The target is an SCP domain-containing protein from Moritella yayanosii: MLLVSAVAPVVWDEQLQQSAYAHSQNMAAGDYFNHRDKQGHRVGERTYAAGYNWRAAGENIAAGQLEASVVIQGWLGSKGHCLNIMDAEYSQMGMAPYTNKNSYYGIYWTQVLATPL

The starting binder is a 124-residue nanobody: QVQLVESGGGSVQAGGSLRLSCAASGSTISNYDVAWFRQAPGKGREGVAVIVAYRSYVDAVKGRFTISQDNAKNTLYLQMNSLKPEDTAMYYCAADLNDNKGYISIRPSYFSYWGQGTQVTVSS

The predicted pose of the binder on its target:
């Protein structure tokens, strides 16, 4: 969904999607739910490692929802998550789930928003 | 709350070198994302060198400037070699706590703590 603000919408980026996928996978496999992963890395370290040279990067996470539309509606209803989505600073995004039936929430979601150098 | 004090500025002829220091107190600098910014007359504040999620330099200073951190002295440094007149600016040390807040940036607005600056003047 590209409905964010009166400014230009964010554009999908494959490196941001890959970073989002890896974080969802790590949360699902490691059965944790946090912006900082078990290697101590934040969204900035992960997106840089994926090859994206960012000037700014932000992240929304969710767990348990089975569909992207439900996840996005939940984030839009949360002031902190909504501000990330609506921040005009970001120009690109990627988002990915990962499912692990043996984990506590079953499915984990990461959205990464960024602007390049 | 960290306090930052810059030193080491001054006047130098083009081609010279200076080393800026940023002494931190009240907190341990290694817990912070850190950067050097500069502001030339009539211009906005711009990033020079950062240690955030990665070490980065603006193109104009690559190969000439080096950012480094001495945790034992709680001090951030900027070694400036082969100085040019266009390097003339007020230089600022900046820091922001390396916490788990779900966003990160190299822009001035990301950094909460600033020194008062040290002037570098490069004459031709």
């Amino acid at each position: 969904m590209l409905l964010v603000s009166a400014v230009a919408p964010v554009v999908w980026d494959e490196q941001l999607q890959q970073s989002a996928y890896a974080h969802s996978q790590n949360m699902a496999a490691g059965d944790y739910f946090n912006h900082r992963d078990k290697q101590g890395h934040r969204v900035g370290e992960r997106t840089y490692a994926a090859g994206y040279n960012w000037r700014a990067a932000g992240e929304n996470i969710a767990a348990g929802q089975l569909e992207a539309s439900v996840v996005i509606q939940g984030w839009l209803g949360s002031k902190g998550h909504c501000l990330n989505i609506m921040d005009a600073e970001y120009s690109q995004m990627g988002m990915a789930p990962y499912t692990n039936k043996n984990s506590y929430y079953g499915i984990y979601w990461t959205q990464v928003l960024a602007t390049p150098l | 709350q960290v306090q930052l004090v810059e030193s080491g500025g001054g006047s130098v002829q083009a081609g010279g070198s200076l080393r800026l220091s940023c002494a931190a107190s009240g907190s341990t600098i290694s817990n912070y994302d850190v950067a050097w910014f500069r502001q030339a007359p009539g211009k906005g504040r711009e990033g020079v060198a950062v240690i955030v999620a990665y070490r980065s330099y603006v193109d104009a200073v690559k190969g000439r400037f080096t950012i480094s951190q001495d945790n034992a002295k709680n001090t951030l440094y900027l070694q400036m070699n082969s100085l040019k007149p266009e390097d003339t600016a007020m230089y600022y040390c900046a820091a922001d706590l390396n916490d788990n807040k779900g966003y990160i940036s190299i822009r001035p607005s990301y950094f909460s703590y600033w020194g008062q600056g040290t002037q570098v003047t490069v004459s031709s």

Numbering is sequential along each chain, not by an antibody scheme. The target site comprises a loop bearing Arg36 and Arg42, a helix with Gly44, Glu45 and Tyr48, and Trp54 followed by a strand. The binder's CDR1 forms a salt bridge to Arg42, CDR2 rests against the helix and Trp54, and CDR3 hydrogen-bonds to the loop and strand.

All structures and binding outcomes here are computed rather than measured. Each variant modifies the reference, meaning the best binder so far, and is compared with it.

## Variant 1

Does p.Tyr54Ile lose or gain affinity?

Prediction: It loses affinity. Binder Tyr54 packs against target Tyr48 and Trp54 and hydrogen-bonds to the latter's backbone. Isoleucine, shorter and without a hydroxyl, keeps only the Tyr48 contact, which probably explains the loss.

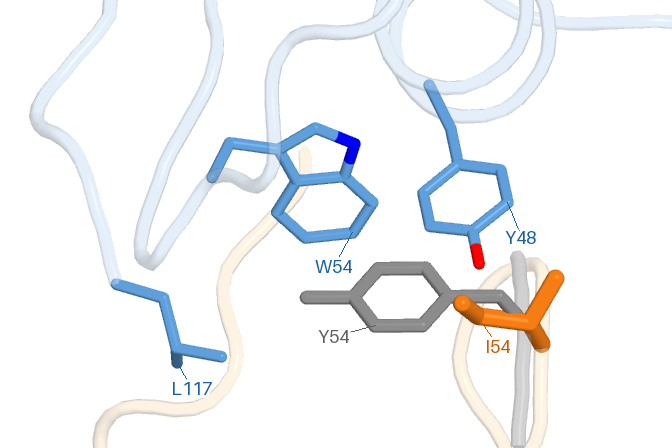
The p.Tyr54Ile substitution, old side chain gray and new orange, with target Tyr48, Trp54 and Leu117 in blue. The close-ups each come from a single predicted structure, whose polar contacts are dashed; a bond that most other predictions lack is treated as absent in the text.

## Variant 2

How does p.Asp99Tyr affect binding strength?

Prediction: Binding strength decreases sharply. Binder Asp99 bonds through its backbone to target Arg36. The variant cannot be placed reliably, so its contacts are unknown, though losing a negative charge near arginine may matter.

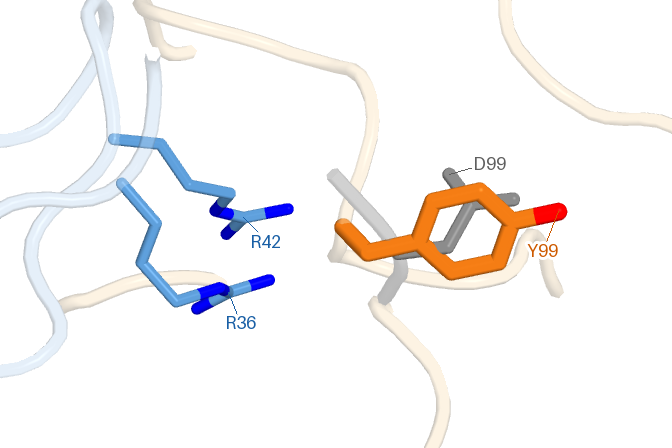
The p.Asp99Tyr variant laid onto the reference pose, beside target Arg36 and Arg42.

## Variant 3

Is p.Asp99Lys affinity-enhancing, affinity-reducing or affinity-neutral?

Prediction: Strongly affinity-reducing. Again no trustworthy pose emerges. Lysine might repel target Arg36, but since neutral tyrosine also fares badly, losing aspartate is the simpler explanation.

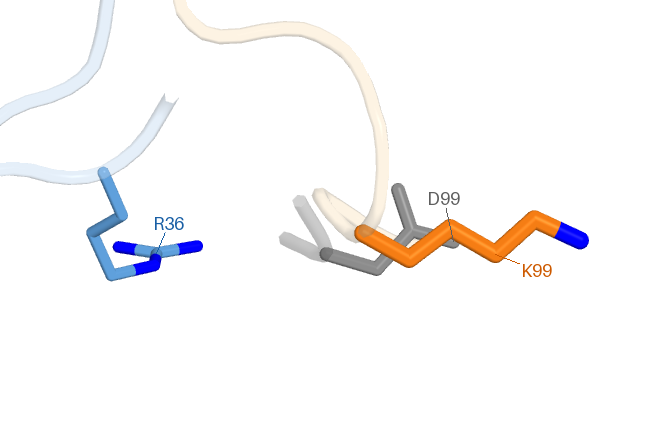
The p.Asp99Lys variant laid onto the reference pose, beside target Arg36.

## Variant 4

Does binding drop with p.Arg107Tyr?

Prediction: No, it climbs, and this becomes the reference. Binder Arg107 forms a salt bridge with target Glu89 but lies close to the target's positive Arg55. Tyrosine packs against Arg55 and Ala56, so relief from repulsion plausibly outweighs the lost bridge.

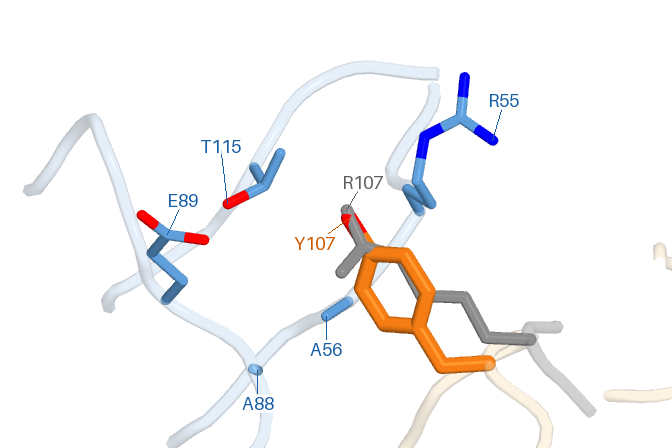
Substitution p.Arg107Tyr with target Arg55, Ala56 and Glu89.

## Variant 5

Does p.Ala53Glu gain or lose affinity?

Prediction: It loses a great deal. Binder Ala53 sits against target Gly44, Glu45 and Trp54. Glutamate bonds to the backbone of Arg42, Gly44 and Glu45 and forms a salt bridge with Arg42, but leaves Trp54 and approaches Glu45's negative charge. Binder Tyr54 loses its hydrogen bond and Asn98 its Arg42 packing, suggesting that the larger residue disturbs its neighbours.

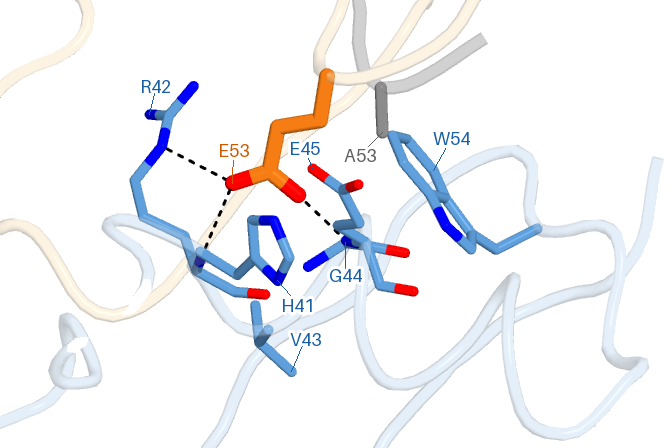
Substitution p.Ala53Glu with target Arg42, Gly44, Glu45 and Trp54.

## Variant 6

What does p.Gly102Val/p.Tyr103Asn/p.Tyr107Lys/p.Ser109Asp do to binding strength?

Prediction: It decreases. Binder Val102 packs against target His35 and Glu59 but lacks glycine's backbone bond to Glu59. Asn103 gains hydrogen bonds to target Asn84 and Tyr90, Lys107 trades packing for a salt bridge with target Glu89, and position 109 still makes no lasting contact. Binder Asn98 and Asn100 lose bonds to the target loop. No single substitution can be blamed.

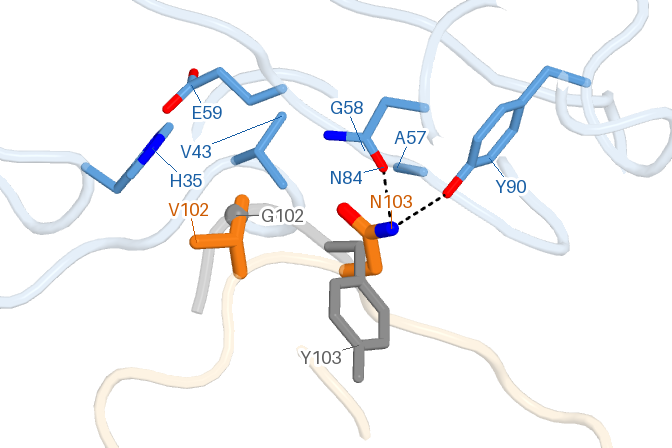
Substitutions p.Gly102Val/p.Tyr103Asn with target His35, Glu59, Asn84 and Tyr90.

## Variant 7

Is p.Gly102Asn enhancing, reducing or neutral for affinity?

Prediction: Affinity-enhancing, and it is carried forward. Asparagine keeps the backbone pairing with target Glu59, while its amide adds a bond to that backbone and it packs against target His35. Binder Ile104 also gains packing with target Gly44 and Ala57. Adding contacts while preserving the pairing probably accounts for the gain.

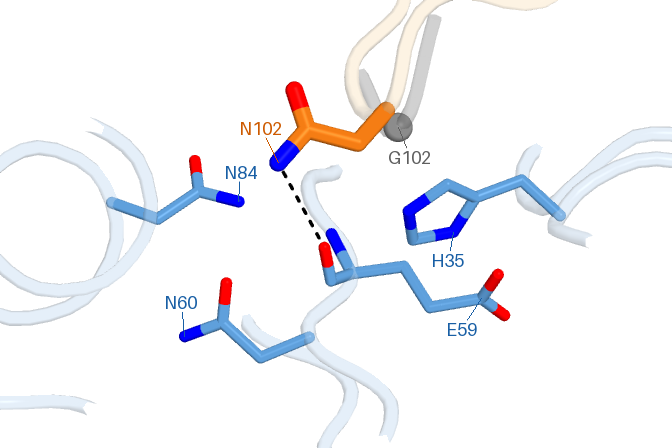
Substitution p.Gly102Asn with target His35 and Glu59.

## Variant 8

Does binding fall with p.Ala53Gly/p.Tyr54Leu/p.Asp99Glu/p.Ile104Pro?

Prediction: Yes, steeply. The complex cannot be modelled with confidence. Proline lacks a backbone NH and could disrupt binder position 104's pairing with target Ala57, but the other three substitutions also alter contacting residues, so the cause is unresolved.

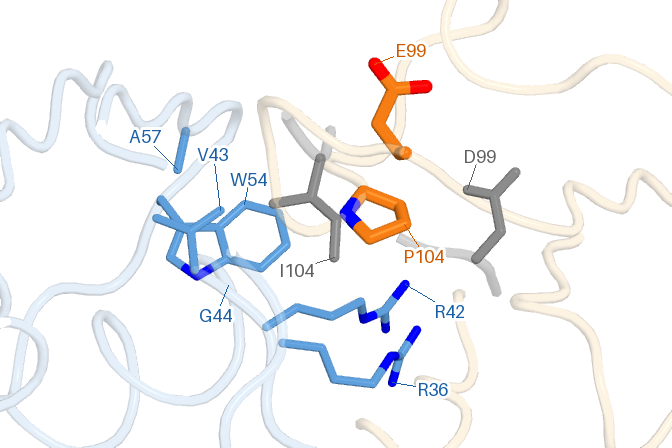
Substitutions p.Asp99Glu/p.Ile104Pro laid onto the reference pose, with target Arg36, Arg42, Trp54 and Ala57.

## Variant 9

With binder Asn102 in place, does p.Ala53Glu lose or gain affinity?

Prediction: It again loses heavily. Glutamate makes the same bonds as before, while binder Tyr54 loses its bond to target Trp54 and binder Asn98 loses bonds to target Arg36 and Arg42. The close approach to Glu45's charge is absent this time, making disturbed neighbours the likelier common cause.

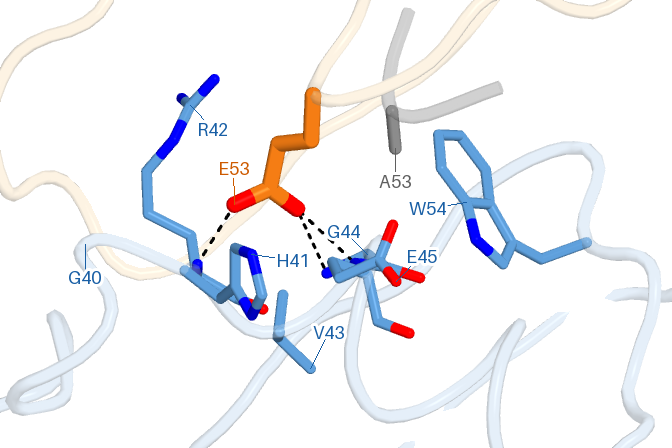
Substitution p.Ala53Glu with target Arg42, Gly44, Glu45 and Trp54.

## Variant 10

How does binding strength respond to p.Asn98Leu/p.Asp99Gly/p.Tyr103Trp/p.Tyr107Trp?

Prediction: It decreases. Leu98 only grazes target Arg36 and Arg42, to which asparagine hydrogen-bonds. Gly99 keeps the backbone bond to Arg36, Trp103 stays peripheral, and Trp107 adds packing with target Glu89. Losing polar side chains beside the arginines may be responsible, though neither loss is tested alone here.

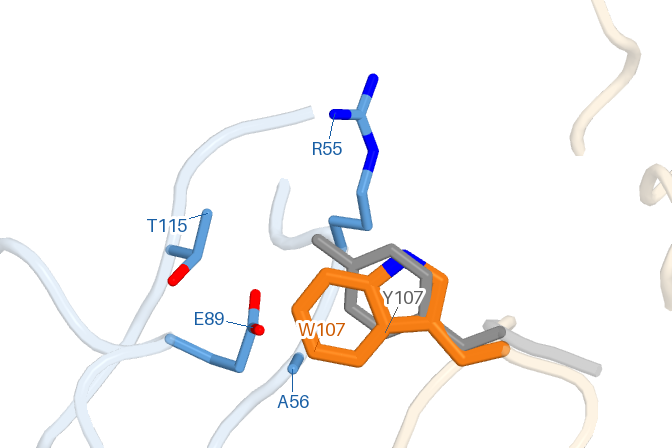
Substitution p.Tyr107Trp with target Arg55, Ala56 and Glu89.

## Variant 11

Is affinity lost or gained with p.Tyr54Val?

Prediction: It is lost. Like isoleucine, valine retains target Tyr48 but gives up both packing and hydrogen bonding with target Trp54, the likely cost. Binder Asn100 also loses its bond to the backbone of target Arg36.

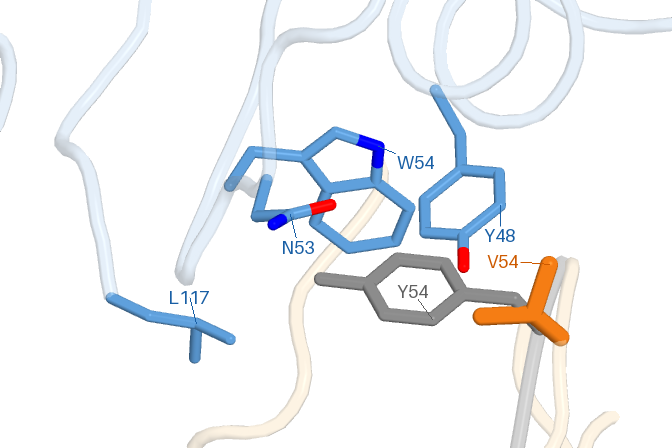
Substitution p.Tyr54Val with target Tyr48 and Trp54.

## Variant 12

What is the impact of p.Tyr103Trp on binding strength?

Prediction: It is essentially unaffected, and the reference stands. Either ring merely brushes target Ala57, Gly58 and Tyr90, so the larger one apparently has little to add.

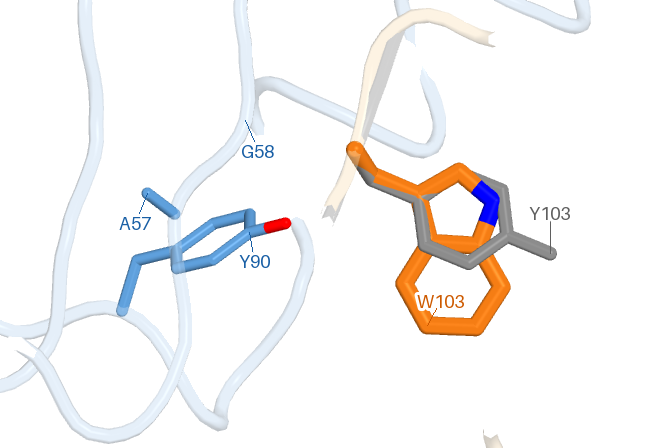
Substitution p.Tyr103Trp with target Ala57, Gly58 and Tyr90.

## Variant 13

How would you categorise p.Ile104Tyr: affinity-enhancing, reducing or neutral?

Prediction: Strongly affinity-reducing. Binder Ile104 nestles against target Gly44, Trp54 and Ala57. Tyrosine keeps the backbone bond to Ala57 and adds hydrogen bonds to target Arg42 and Glu45, but binder Asn98 and Tyr107 both lose contacts. The ring may be too bulky for this spot.

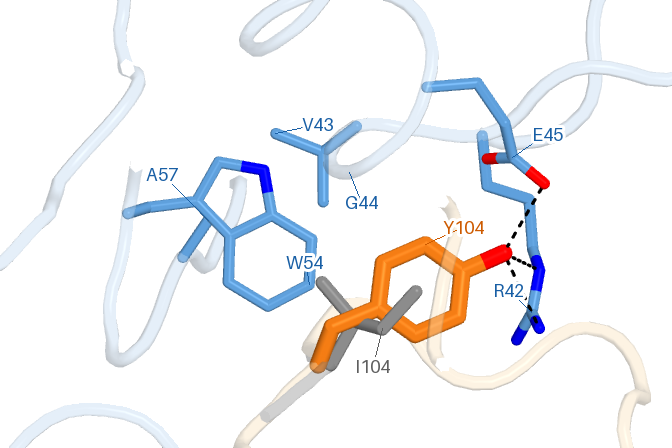
Substitution p.Ile104Tyr with target Arg42, Glu45, Trp54 and Ala57.

## Variant 14

Does p.Asn102Arg make binding drop?

Prediction: Yes, it drops. Arginine preserves the target His35 contact and Glu59 backbone pairing, and reaches target Gly80. It lacks asparagine's additional bond to Glu59, for which the new contacts seemingly do not compensate.

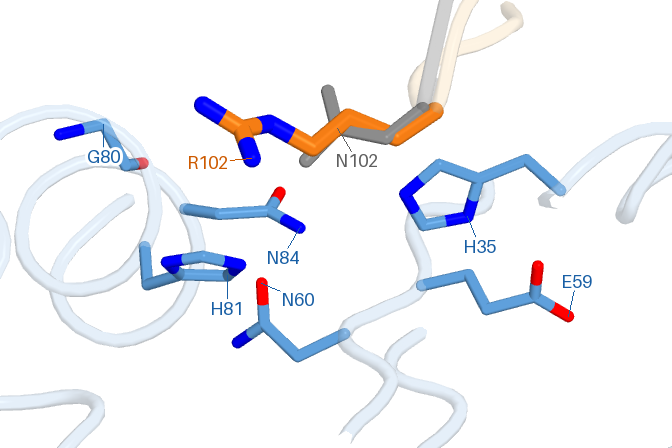
Substitution p.Asn102Arg with target His35, Glu59 and Gly80.

## Variant 15

Does p.Ala53Glu/p.Tyr54Val/p.Asn98Pro/p.Ile104Val lose or gain affinity?

Prediction: It gains affinity, and all four substitutions enter the reference. Binder Glu53 bonds to the backbone of target Arg42, Gly44 and Glu45 around the start of the helix, where carboxylates are often favored. Val54 now reaches both target Tyr48 and Trp54, Pro98 rests against target Arg42, and Val104 adds target Val43 to its contacts. The hydrogen bonds from binder Asn98 and Asn100 to the loop disappear.

Glu53 and Val54 each weaken predicted binding alone, so context matters. Perhaps the altered neighbours accommodate glutamate, but no one substitution can take the credit.

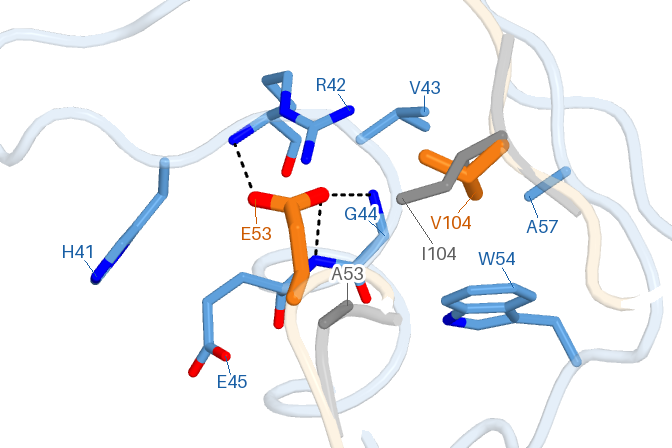
Substitutions p.Ala53Glu/p.Ile104Val with target Arg42, Val43, Gly44, Glu45, Trp54 and Ala57.

## Variant 16

How does p.Val104Ile affect binding strength?

Prediction: It decreases. Both residues touch target Val43, Gly44, Trp54 and Ala57 and keep the backbone pairing, so the contacts do not explain the result. The reversal does show that valine is favored in this setting.

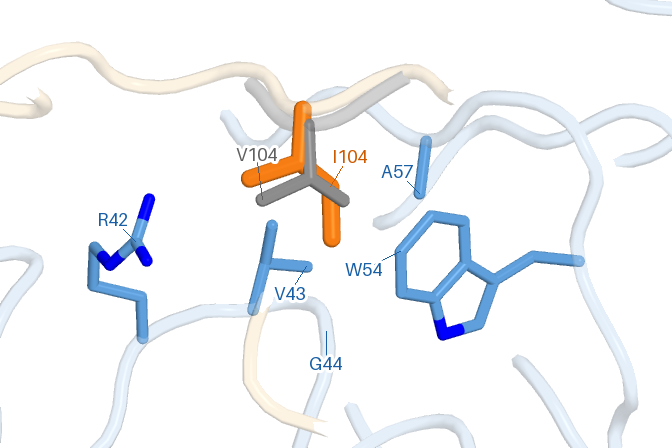
Substitution p.Val104Ile with target Val43, Gly44, Trp54 and Ala57.

## Variant 17

Is p.Ser56Tyr affinity-enhancing, affinity-reducing or affinity-neutral?

Prediction: About affinity-neutral, so it is not kept. Binder Ser56 in CDR2 hardly reaches target Leu117. Tyrosine packs against it, but that contact appears to count for little.

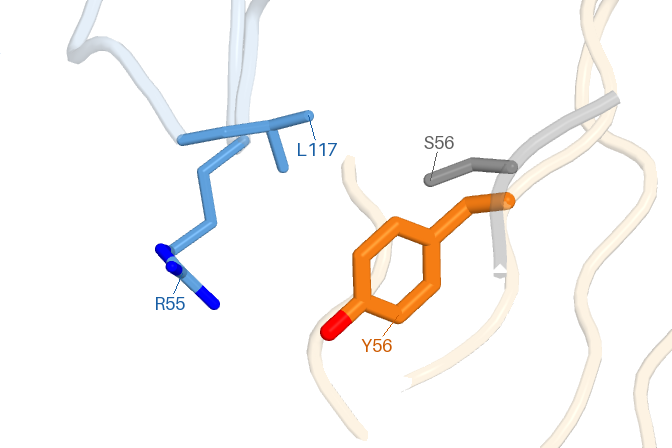
Substitution p.Ser56Tyr with target Arg55 and Leu117.

## What the predictions favor

The best design is variant 15, carrying p.Ala53Glu/p.Tyr54Val/p.Asn98Pro/p.Gly102Asn/p.Ile104Val/p.Arg107Tyr. Its interface is confidently modelled, and it is predicted to bind far better than the start.

Its sequence is: QVQLVESGGGSVQAGGSLRLSCAASGSTISNYDVAWFRQAPGKGREGVAVIVEVRSYVDAVKGRFTISQDNAKNTLYLQMNSLKPEDTAMYYCAADLPDNKNYVSIYPSYFSYWGQGTQVTVSS

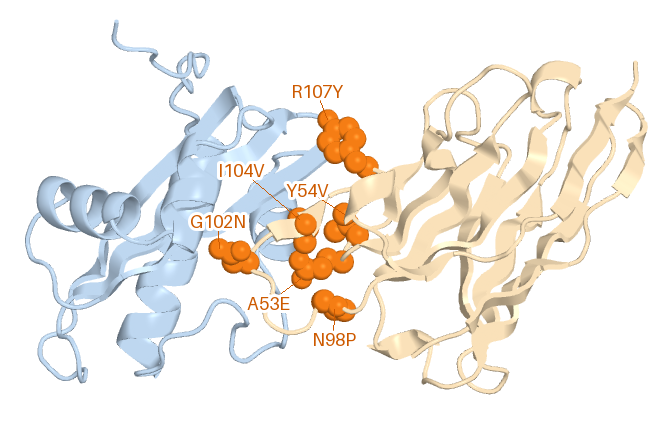
The final complex, target pale blue and binder pale orange, with side chains that differ from the start as orange spheres.

The predictions favor a CDR3 whose backbone at 102, 104 and 106 pairs with target Glu59, Ala57 and Arg55. Along it they prefer a short amide at 102, a small branched hydrophobe at 104 and an uncharged aromatic at 107, beside target Arg55. Binder Asp33 retains its salt bridge to target Arg42, while hydrophobic residues at 52 and 54 cover target Trp54. Glutamate at 53 is favored only in the company of Val54, Pro98 and Val104; with alanine at 53, tyrosine does better at 54.

They argue against bulk at 104, arginine at 102 or 107, and tyrosine or lysine in place of Asp99. Larger rings at 56 and 103 bring no predicted benefit, and new hydrogen bonds should always be weighed against the neighbouring contacts they displace.